# Nanobody substitutions against a Nocardia DUF4440 domain-containing protein

Target, a DUF4440 domain-containing protein from Nocardia: MSDASGFDPRAEVEAVHRLLATWLGTDADPQVLDDFLATQHEDFSMVTVGGAVLGKKELRDGLRDARNSVPGLVIEISELEMVWHAGGLVVVRFVEGHRSGGAVEFRRTTAVLAADPGRRDRWLALQETAIAPRADRA

Starting nanobody, numbered sequentially rather than by an antibody scheme: EVQLVESGGRLVRTGGSLRLSCAASGSTFSIYLMGWFRQAPGKEREVVALIFPDGLVTWHADFVKGRFTISRDNAKNTVYLQMNSLKPEDTAVYYCAATNVERKTGYWGQGTQVTVSS

Structure prediction before any mutation:
Amino acid sequence: MSDASGFDPRAEVEAVHRLLATWLGTDADPQVLDDFLATQHEDFSMVTVGGAVLGKKELRDGLRDARNSVPGLVIEISELEMVWHAGGLVVVRFVEGHRSGGAVEFRRTTAVLAADPGRRDRWLALQETAIAPRADRA
Amino acid sequence: EVQLVESGGRLVRTGGSLRLSCAASGSTFSIYLMGWFRQAPGKEREVVALIFPDGLVTWHADFVKGRFTISRDNAKNTVYLQMNSLKPEDTAVYYCAATNVERKTGYWGQGTQVTVSS
């Protein structure tokens, strides 16, 4: 166990991606999107696999239009590592496997999370890189 | 193995501005997530701002939002913290930090003192 604060980065990463997969992959209750967005800091920003920079507003707008856009989507988290834990902040790296209709796409994500107890808006920033399917993933 | 040397800390008046610099040496700077942290007397070290390796994504703590800006110049192996509208509450030792996101190694500078007076 790497921390005494009670914050579990693996659980956070998995829970947030379950919300996202539910939103994108089913005719989900609108509250699912609200719950997902509540995890994102107001100043959240990210770099997409395509290199675009998105803020929270752009992410919200895009997701609002994407309800059940990938029916049956499952997102699996693997290779999760905590690469830095200091100053109330955790940097994690993990692989997302996006599975639907027999196809799988992989991304490697480096994310910055707030570790403060009781905080809901933990996701501060992230960067995604597309990766090809491989038997061995570092 | 990266060595970090901060500079620019000094005494300034409330409302003033200051720019901190952190020069990195010893290895490829462009693969590091860089950050500024601070530690005030009697408090734990806290994160102030972060910047991803290519400089496209940054994050700033709420208590400095709109006042401080992190930036980096990968050609000069340097990360900066521009501090505007300084308040007495900003008085602290400011530390530069680096981590290689592909290897769980972190590096810290020795710190630079910023003191904001009324």
């Amino acid at each position: 166990m790497s921390d005494a604060s009670g914050f579990d980065p693996r659980a956070e990463v998995e829970a947030v991606h379950r919300l996202l997969a539910t939103w994108l992959g089913t005719d989900a209750d609108p509250q699912v999107l609200d719950d997902f967005l509540a995890t994102q800091h107001e100043d959240f920003s990210m770099v997409t696999v395509g290199g675009a920079v998105l803020g929270k507003k752009e992410l919200r707008d895009g997701l609002r239009d994407a309800r059940n856009s990938v029916p049956g989507l499952v997102i699996e988290i693997s290779e999760l590592e905590m690469v830095w834990h200091a100053g109330g902040l955790v940097v994690v790296r993990f692989v997302e496997g996006h599975r639907s209709g027999g196809a799988v796409e992989f991304r490697r994500t480096t994310a910055v999370l707030a570790a403060d107890p009781g905080r809901r808006d933990r996701w501060l920033a992230l960067q995604e890189t597309a990766i090809a399917p491989r038997a061995d993933r570092a | 193995e990266v060595q970090l040397v901060e500079s620019g800390g000094r005494l300034v008046r409330t409302g003033g501005s200051l720019r901190l610099s952190c020069a990195a040496s010893g290895s490829t700077f462009s693969i590091y997530l860089m950050g500024w942290f601070r530690q005030a007397p009697g408090k734990e070290r806290e994160v102030v701002a972060l910047i991803f390796p290519d400089g496209l994504v940054t994050w700033h703590a709420d208590f400095v939002k709109g006042r401080f800006t992190i930036s980096r110049d990968n050609a000069k192996n340097t990360v900066y913290l521009q501090m505007n509208s300084l308040k007495p509450e900003d008085t602290a030792v400011y530390y530069c930090a680096a981590t290689n996101v592909e290897r769980k190694t972190g590096y810290w500078g020795q710190g630079t003192q910023v003191t904001v007076s009324s």

All structures here are modelled, and the effects on binding are predicted from those models rather than measured.

## F52L+V101I

F52L+V101I ranks far worse than the starting design. Originally, F52 in the binder's CDR2 loop lies against target T110, V112 and A125 through Q127, while V101 in CDR3 also meets T110. The mutant cannot be placed reliably on the target. Leucine may cover this patch less well than a flat ring, but the two substitutions are not separated here.

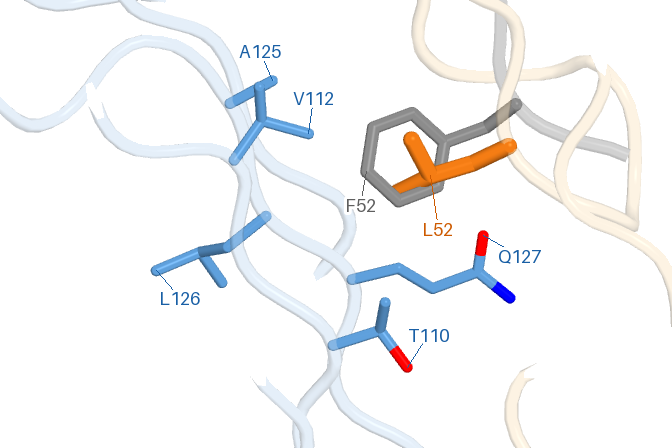
F52L, with the old side chain in gray, the new one in orange, and target T110, V112 and A125 through Q127 in blue. These views use one predicted model apiece and draw its polar contacts as dashes; the text counts only contacts that most of the models share.

## F52G+W59I

F52G+W59I is predicted to weaken binding greatly. Glycine removes the F52 side chain, and isoleucine replaces the tryptophan resting on target L124. No dependable binding orientation emerges, plausibly because CDR2 gives up so much hydrophobic surface.

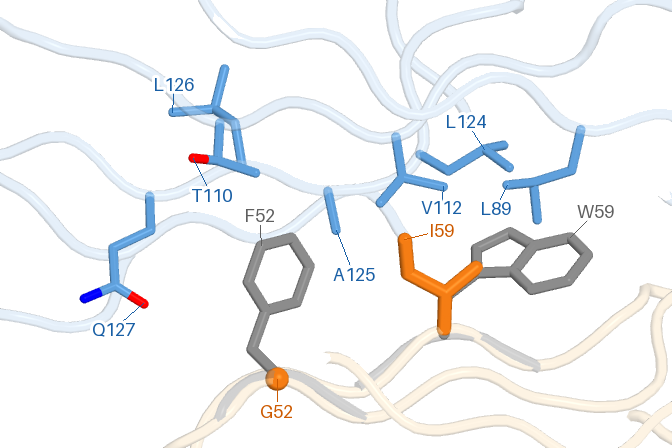
F52G+W59I laid onto the earlier pose, near target V112 and L124 through Q127.

## L56Y+K104V

Predicted binding is weaker with L56Y+K104V. Binder position 56 contacts target V53 either way. K104 runs along target E81, M82 and V83 and forms a salt bridge with E81, whereas valine keeps only packing against E81. Its shorter reach may contribute, though contacts with target A86, G87 and T110 also disappear elsewhere.

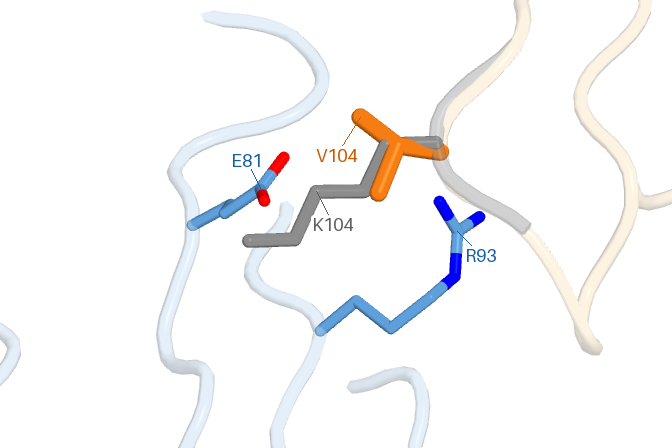
K104V near target E81 and R93, with the old binder laid onto the new pose.

## N100D

N100D ranks better and becomes the best design so far. This CDR3 asparagine has no consistent target contact, and aspartate only grazes target V83. Meanwhile, binder V101 shifts from target T110 to R93. A negative charge may suit the neighborhood of that arginine, but no salt bridge appears, and the contacts do not fully explain the gain.

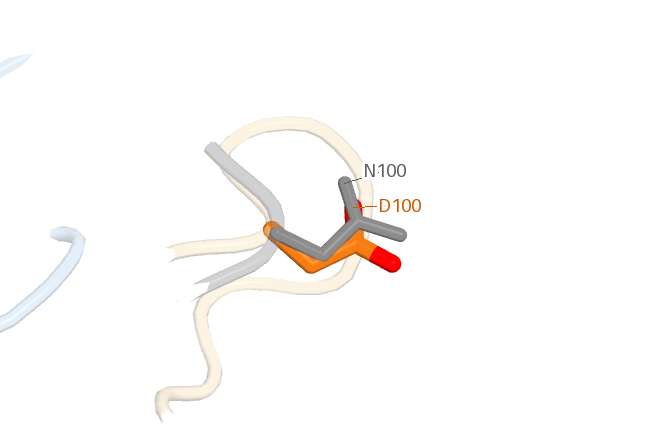
N100D, with no target residue close enough to be drawn.

## D100L+T105R

D100L+T105R is predicted to weaken binding relative to the N100D design. Leucine brushes target V83 much as aspartate does, while arginine loses threonine's faint contact with that residue. These small differences explain little. Both substitutions make CDR3 more positive, which might be unfavorable near target R93.

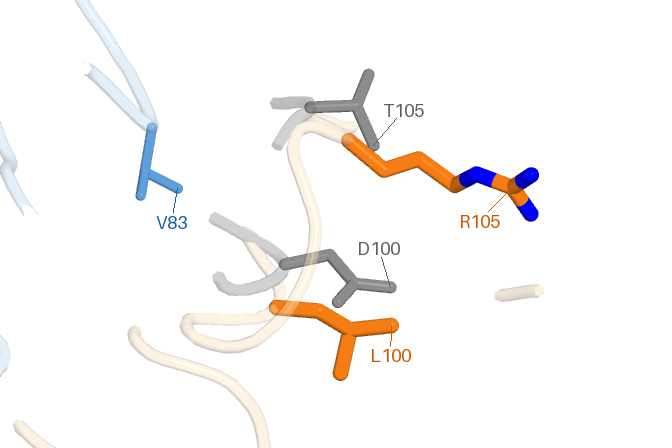
D100L+T105R beside target V83.

## A97P+D100A

A97P+D100A ranks far worse. Binder A97 sits against target W84 at the base of CDR3, and the mutant's placement is uncertain. Proline restricts the backbone and lacks an amide hydrogen, so it may distort the loop's base. The favorable D100 is lost too, so proline cannot be singled out.

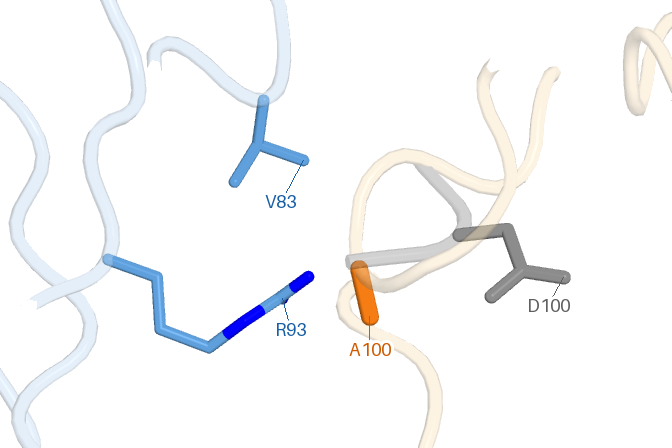
D100A with target V83 and R93.

## L50Y+W59R

With L50Y+W59R, predicted binding is much weaker. Binder L50 normally nestles against target L89 and V112, and W59 meets target L124 in the starting model. There is no trustworthy mutant complex to inspect, but tyrosine may crowd the first site, while arginine would bring charge to a hydrophobic contact.

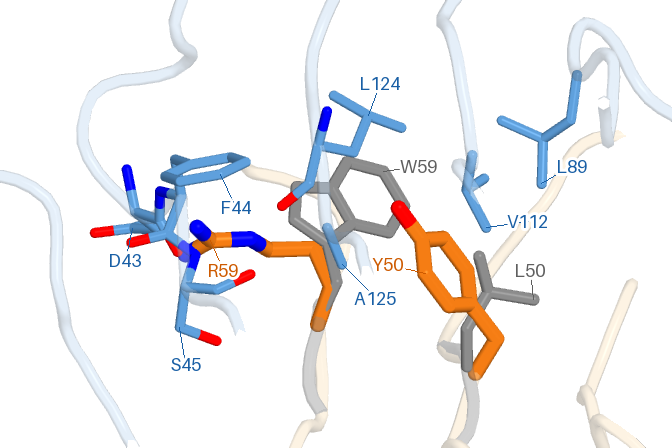
L50Y+W59R laid onto the earlier pose, near target D43, S45, L89, V112 and L124.

## V101T

V101T alone ranks worse than the best design so far. Valine leans on target V83 and R93. Threonine keeps the R93 contact and adds hydrogen bonds to it, but leaves V83, and a few contacts shift elsewhere. Because the side chains are similar in size, the result suggests a preference for nonpolar character. A hydroxyl must shed water to enter an interface, and new hydrogen bonds do not always repay that cost.

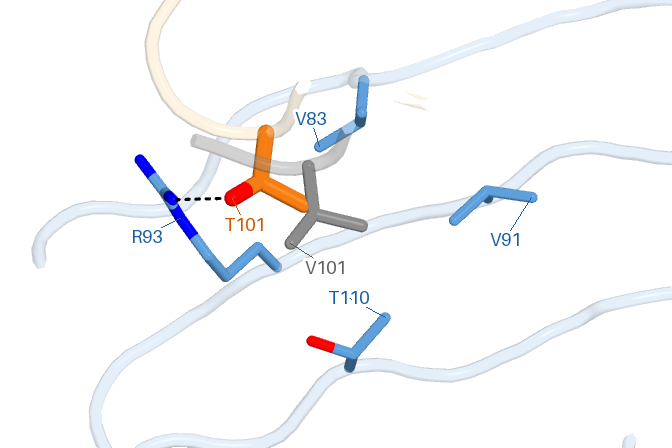
V101T among target V83, V91, R93 and T110.

## L56F+T99L

L56F+T99L is predicted to strengthen binding, and both substitutions are carried forward with N100D. Phenylalanine retains the contact with target V53. Where T99 meets only target W84, leucine also reaches V83 and V91, and binder V101 regains target T110. Fuller coverage of this hydrophobic patch is a plausible explanation, although L56F may contribute.

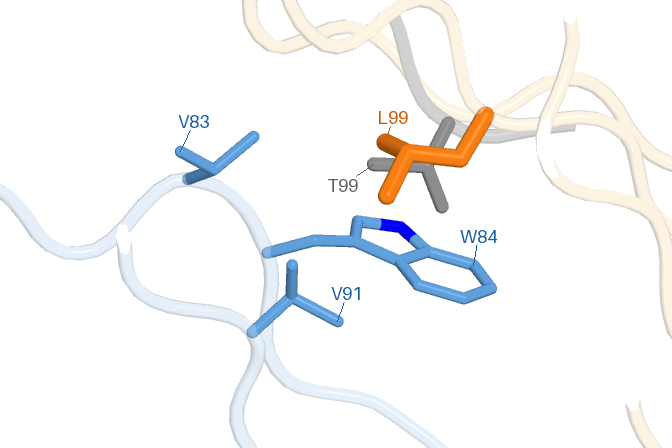
T99L against target V83, W84 and V91.

## T58L+K104T

T58L+K104T ranks far worse than that design. Beforehand, binder T58 lightly touches target D43 and S45, while K104 lies along target E81 and V83 and pairs with E81's charge. The mutant has no reliable modelled position. A greasy group beside polar residues and a shortened side chain at 104 could both play a part.

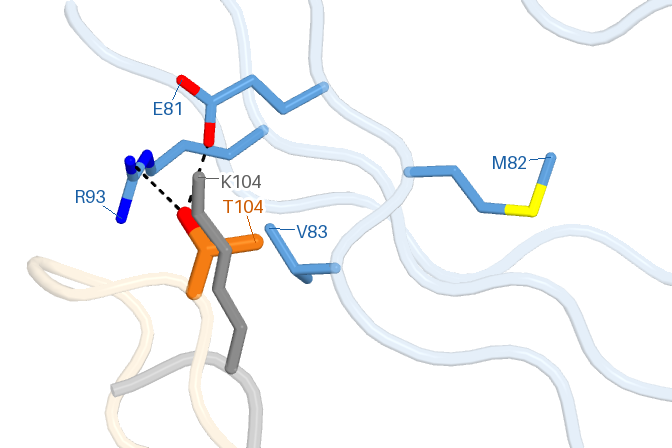
K104T with target E81, M82, V83 and R93.

## L33I+L99V

Predicted binding is stronger with L33I+L99V, making this the best design so far. In CDR1, residue 33 skims target V91 and V112, and as isoleucine it also skims T110. V99 keeps target W84 and V91 but releases V83. Elsewhere, binder T105 gains a backbone-to-backbone hydrogen bond with V83, and binder T58 gains a backbone hydrogen bond to target S45. The pair may let the nanobody settle more snugly, even though its F37 loses target A86.

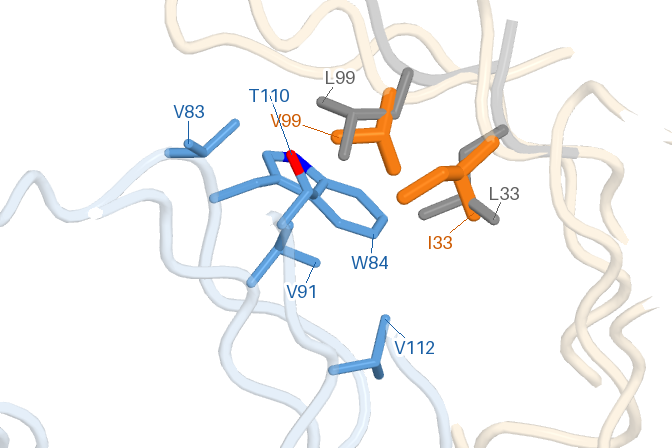
L33I+L99V with target V83, W84, V91, T110 and V112.

## V101E+T105I

V101E+T105I is predicted to weaken binding. Glutamate preserves valine's contacts with target V83 and T110, forms a salt bridge with R93 and hydrogen bonds to T110. However, I105 only brushes target V83 and W84, without the backbone hydrogen bond, and binder V99 loses target V91. The new polar interactions apparently fail to offset those losses and the cost of partly burying a charge.

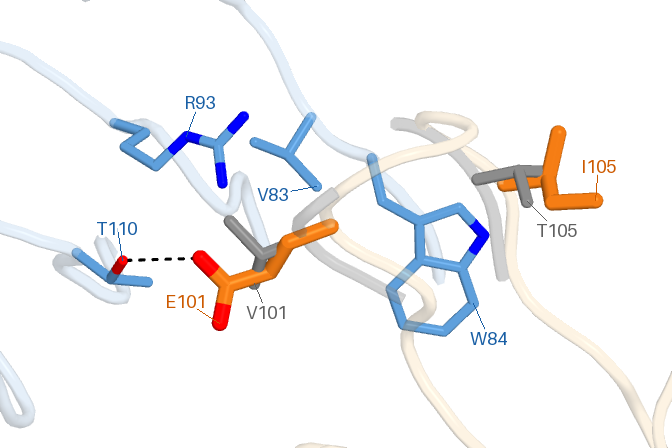
V101E+T105I near target V83, W84, R93 and T110.

## V101I+K104L

V101I+K104L leaves predicted binding about the same and is not carried forward. Isoleucine trades valine's packing for a backbone hydrogen bond to target R93, and binder T58 loses its bond to target S45. Leucine cannot form the salt bridge with target E81, yet still lies along E81 and V83. Reach may therefore matter more than charge at 104, unless V101I is compensating.

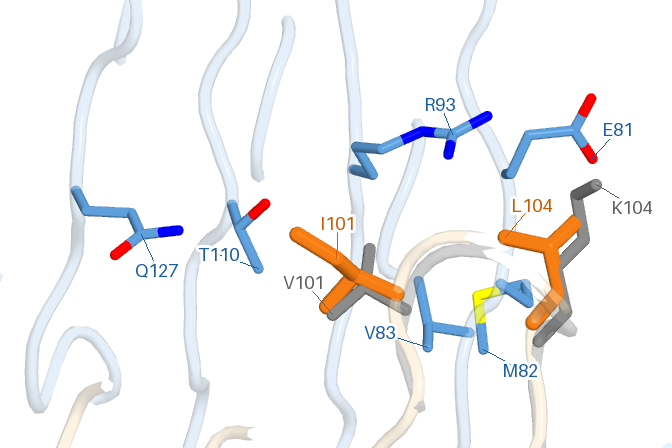
V101I+K104L with target E81, V83, R93 and T110.

## I33Q+L50D

I33Q+L50D ranks far worse. The replaced binder residues face a largely hydrophobic surface, I33 loosely at target V91, T110 and V112, and L50 closely at L89 and V112. No convincing complex results, perhaps because an amide and a carboxylate find few polar partners there.

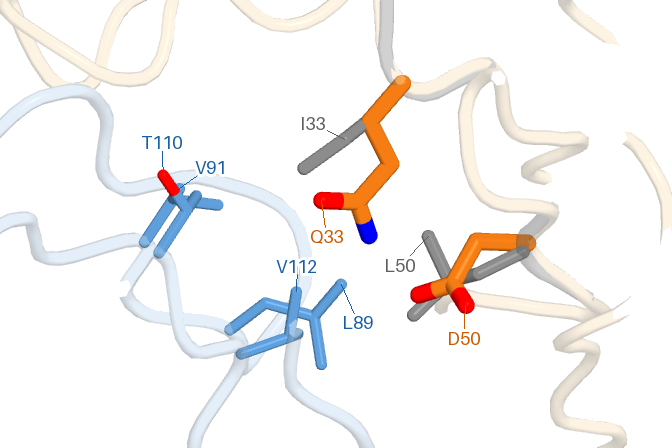
I33Q+L50D laid onto the earlier pose, with target L89, V91, T110 and V112.

## F52D+V57A

Predicted binding is much weaker for F52D+V57A. Binder F52 covers target V112 and A125 through Q127, while V57 rests along target S45, M46 and V47. The mutant's orientation is unresolved, but both substitutions remove nonpolar surface that probably helps seat CDR2 on these strands.

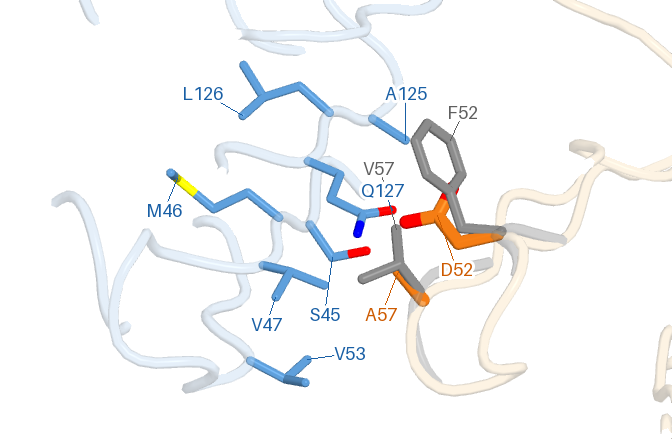
F52D+V57A laid onto the earlier pose, near target S45 through V47 and A125 through Q127.

## V101Y+T105M

V101Y+T105M is predicted to weaken binding sharply. Tyrosine contacts target V83, R93 and T110, just as valine does. Methionine only grazes target V83 and W84, and the backbone hydrogen bond to V83 is gone. The added bulk may disturb the fit of CDR3, but the contacts alone do not explain so large a drop.

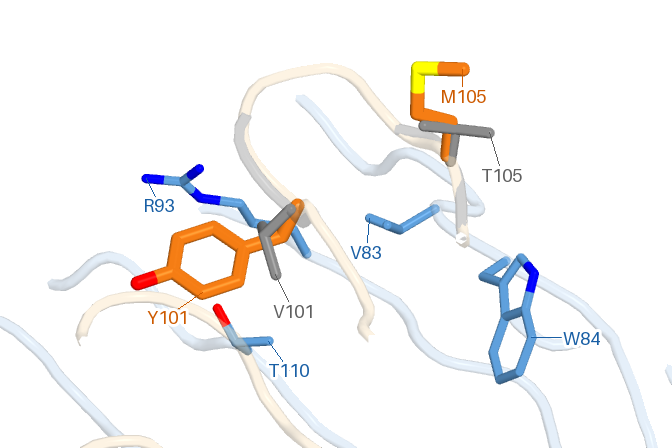
V101Y+T105M beside target V83, W84, R93 and T110.

## L33I+L56F+T99V+N100D

The best design overall carries L33I+L56F+T99V+N100D. It ranks far better than the start, and its interface is modelled with confidence.

Final sequence: EVQLVESGGRLVRTGGSLRLSCAASGSTFSIYIMGWFRQAPGKEREVVALIFPDGFVTWHADFVKGRFTISRDNAKNTVYLQMNSLKPEDTAVYYCAAVDVERKTGYWGQGTQVTVSS

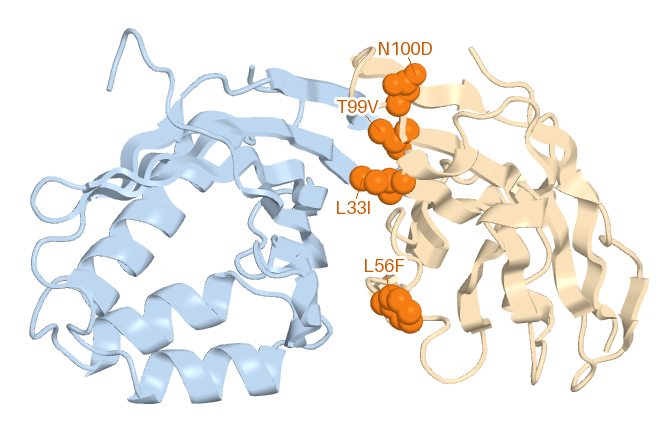
The whole final complex, with the target pale blue, the binder pale orange and the side chains of L33I+L56F+T99V+N100D as orange spheres.

## What this target wants from a binder

The predictions favor hydrophobic coverage of the target's strands. In CDR2, that means aromatic F52 and W59 over target L124 through Q127, aliphatic L50 against target L89 and V112, and V57 along target S45 through V47. Binder F37, A97, V99 and W108 gather around target W84. Hydrogen bonds involving the backbone link binder V47, T58 and T105 to target G87, S45 and V83, respectively, and binder K65 pairs with target D43.

In CDR3, the favored pattern is an aliphatic residue at 99, aspartate at 100, a compact nonpolar residue at 101, enough length at 104 to reach target E81 and V83, and threonine at 105. Only positions 100 and 101 are tested singly, so the other preferences, including I33 and F56, are less certain.

The predictions argue against stripping CDR2 of its rings, placing charges on the hydrophobic patches, introducing proline at 97 or enlarging residue 105. They also disfavor polar groups at 101, even ones that add hydrogen bonds or a salt bridge.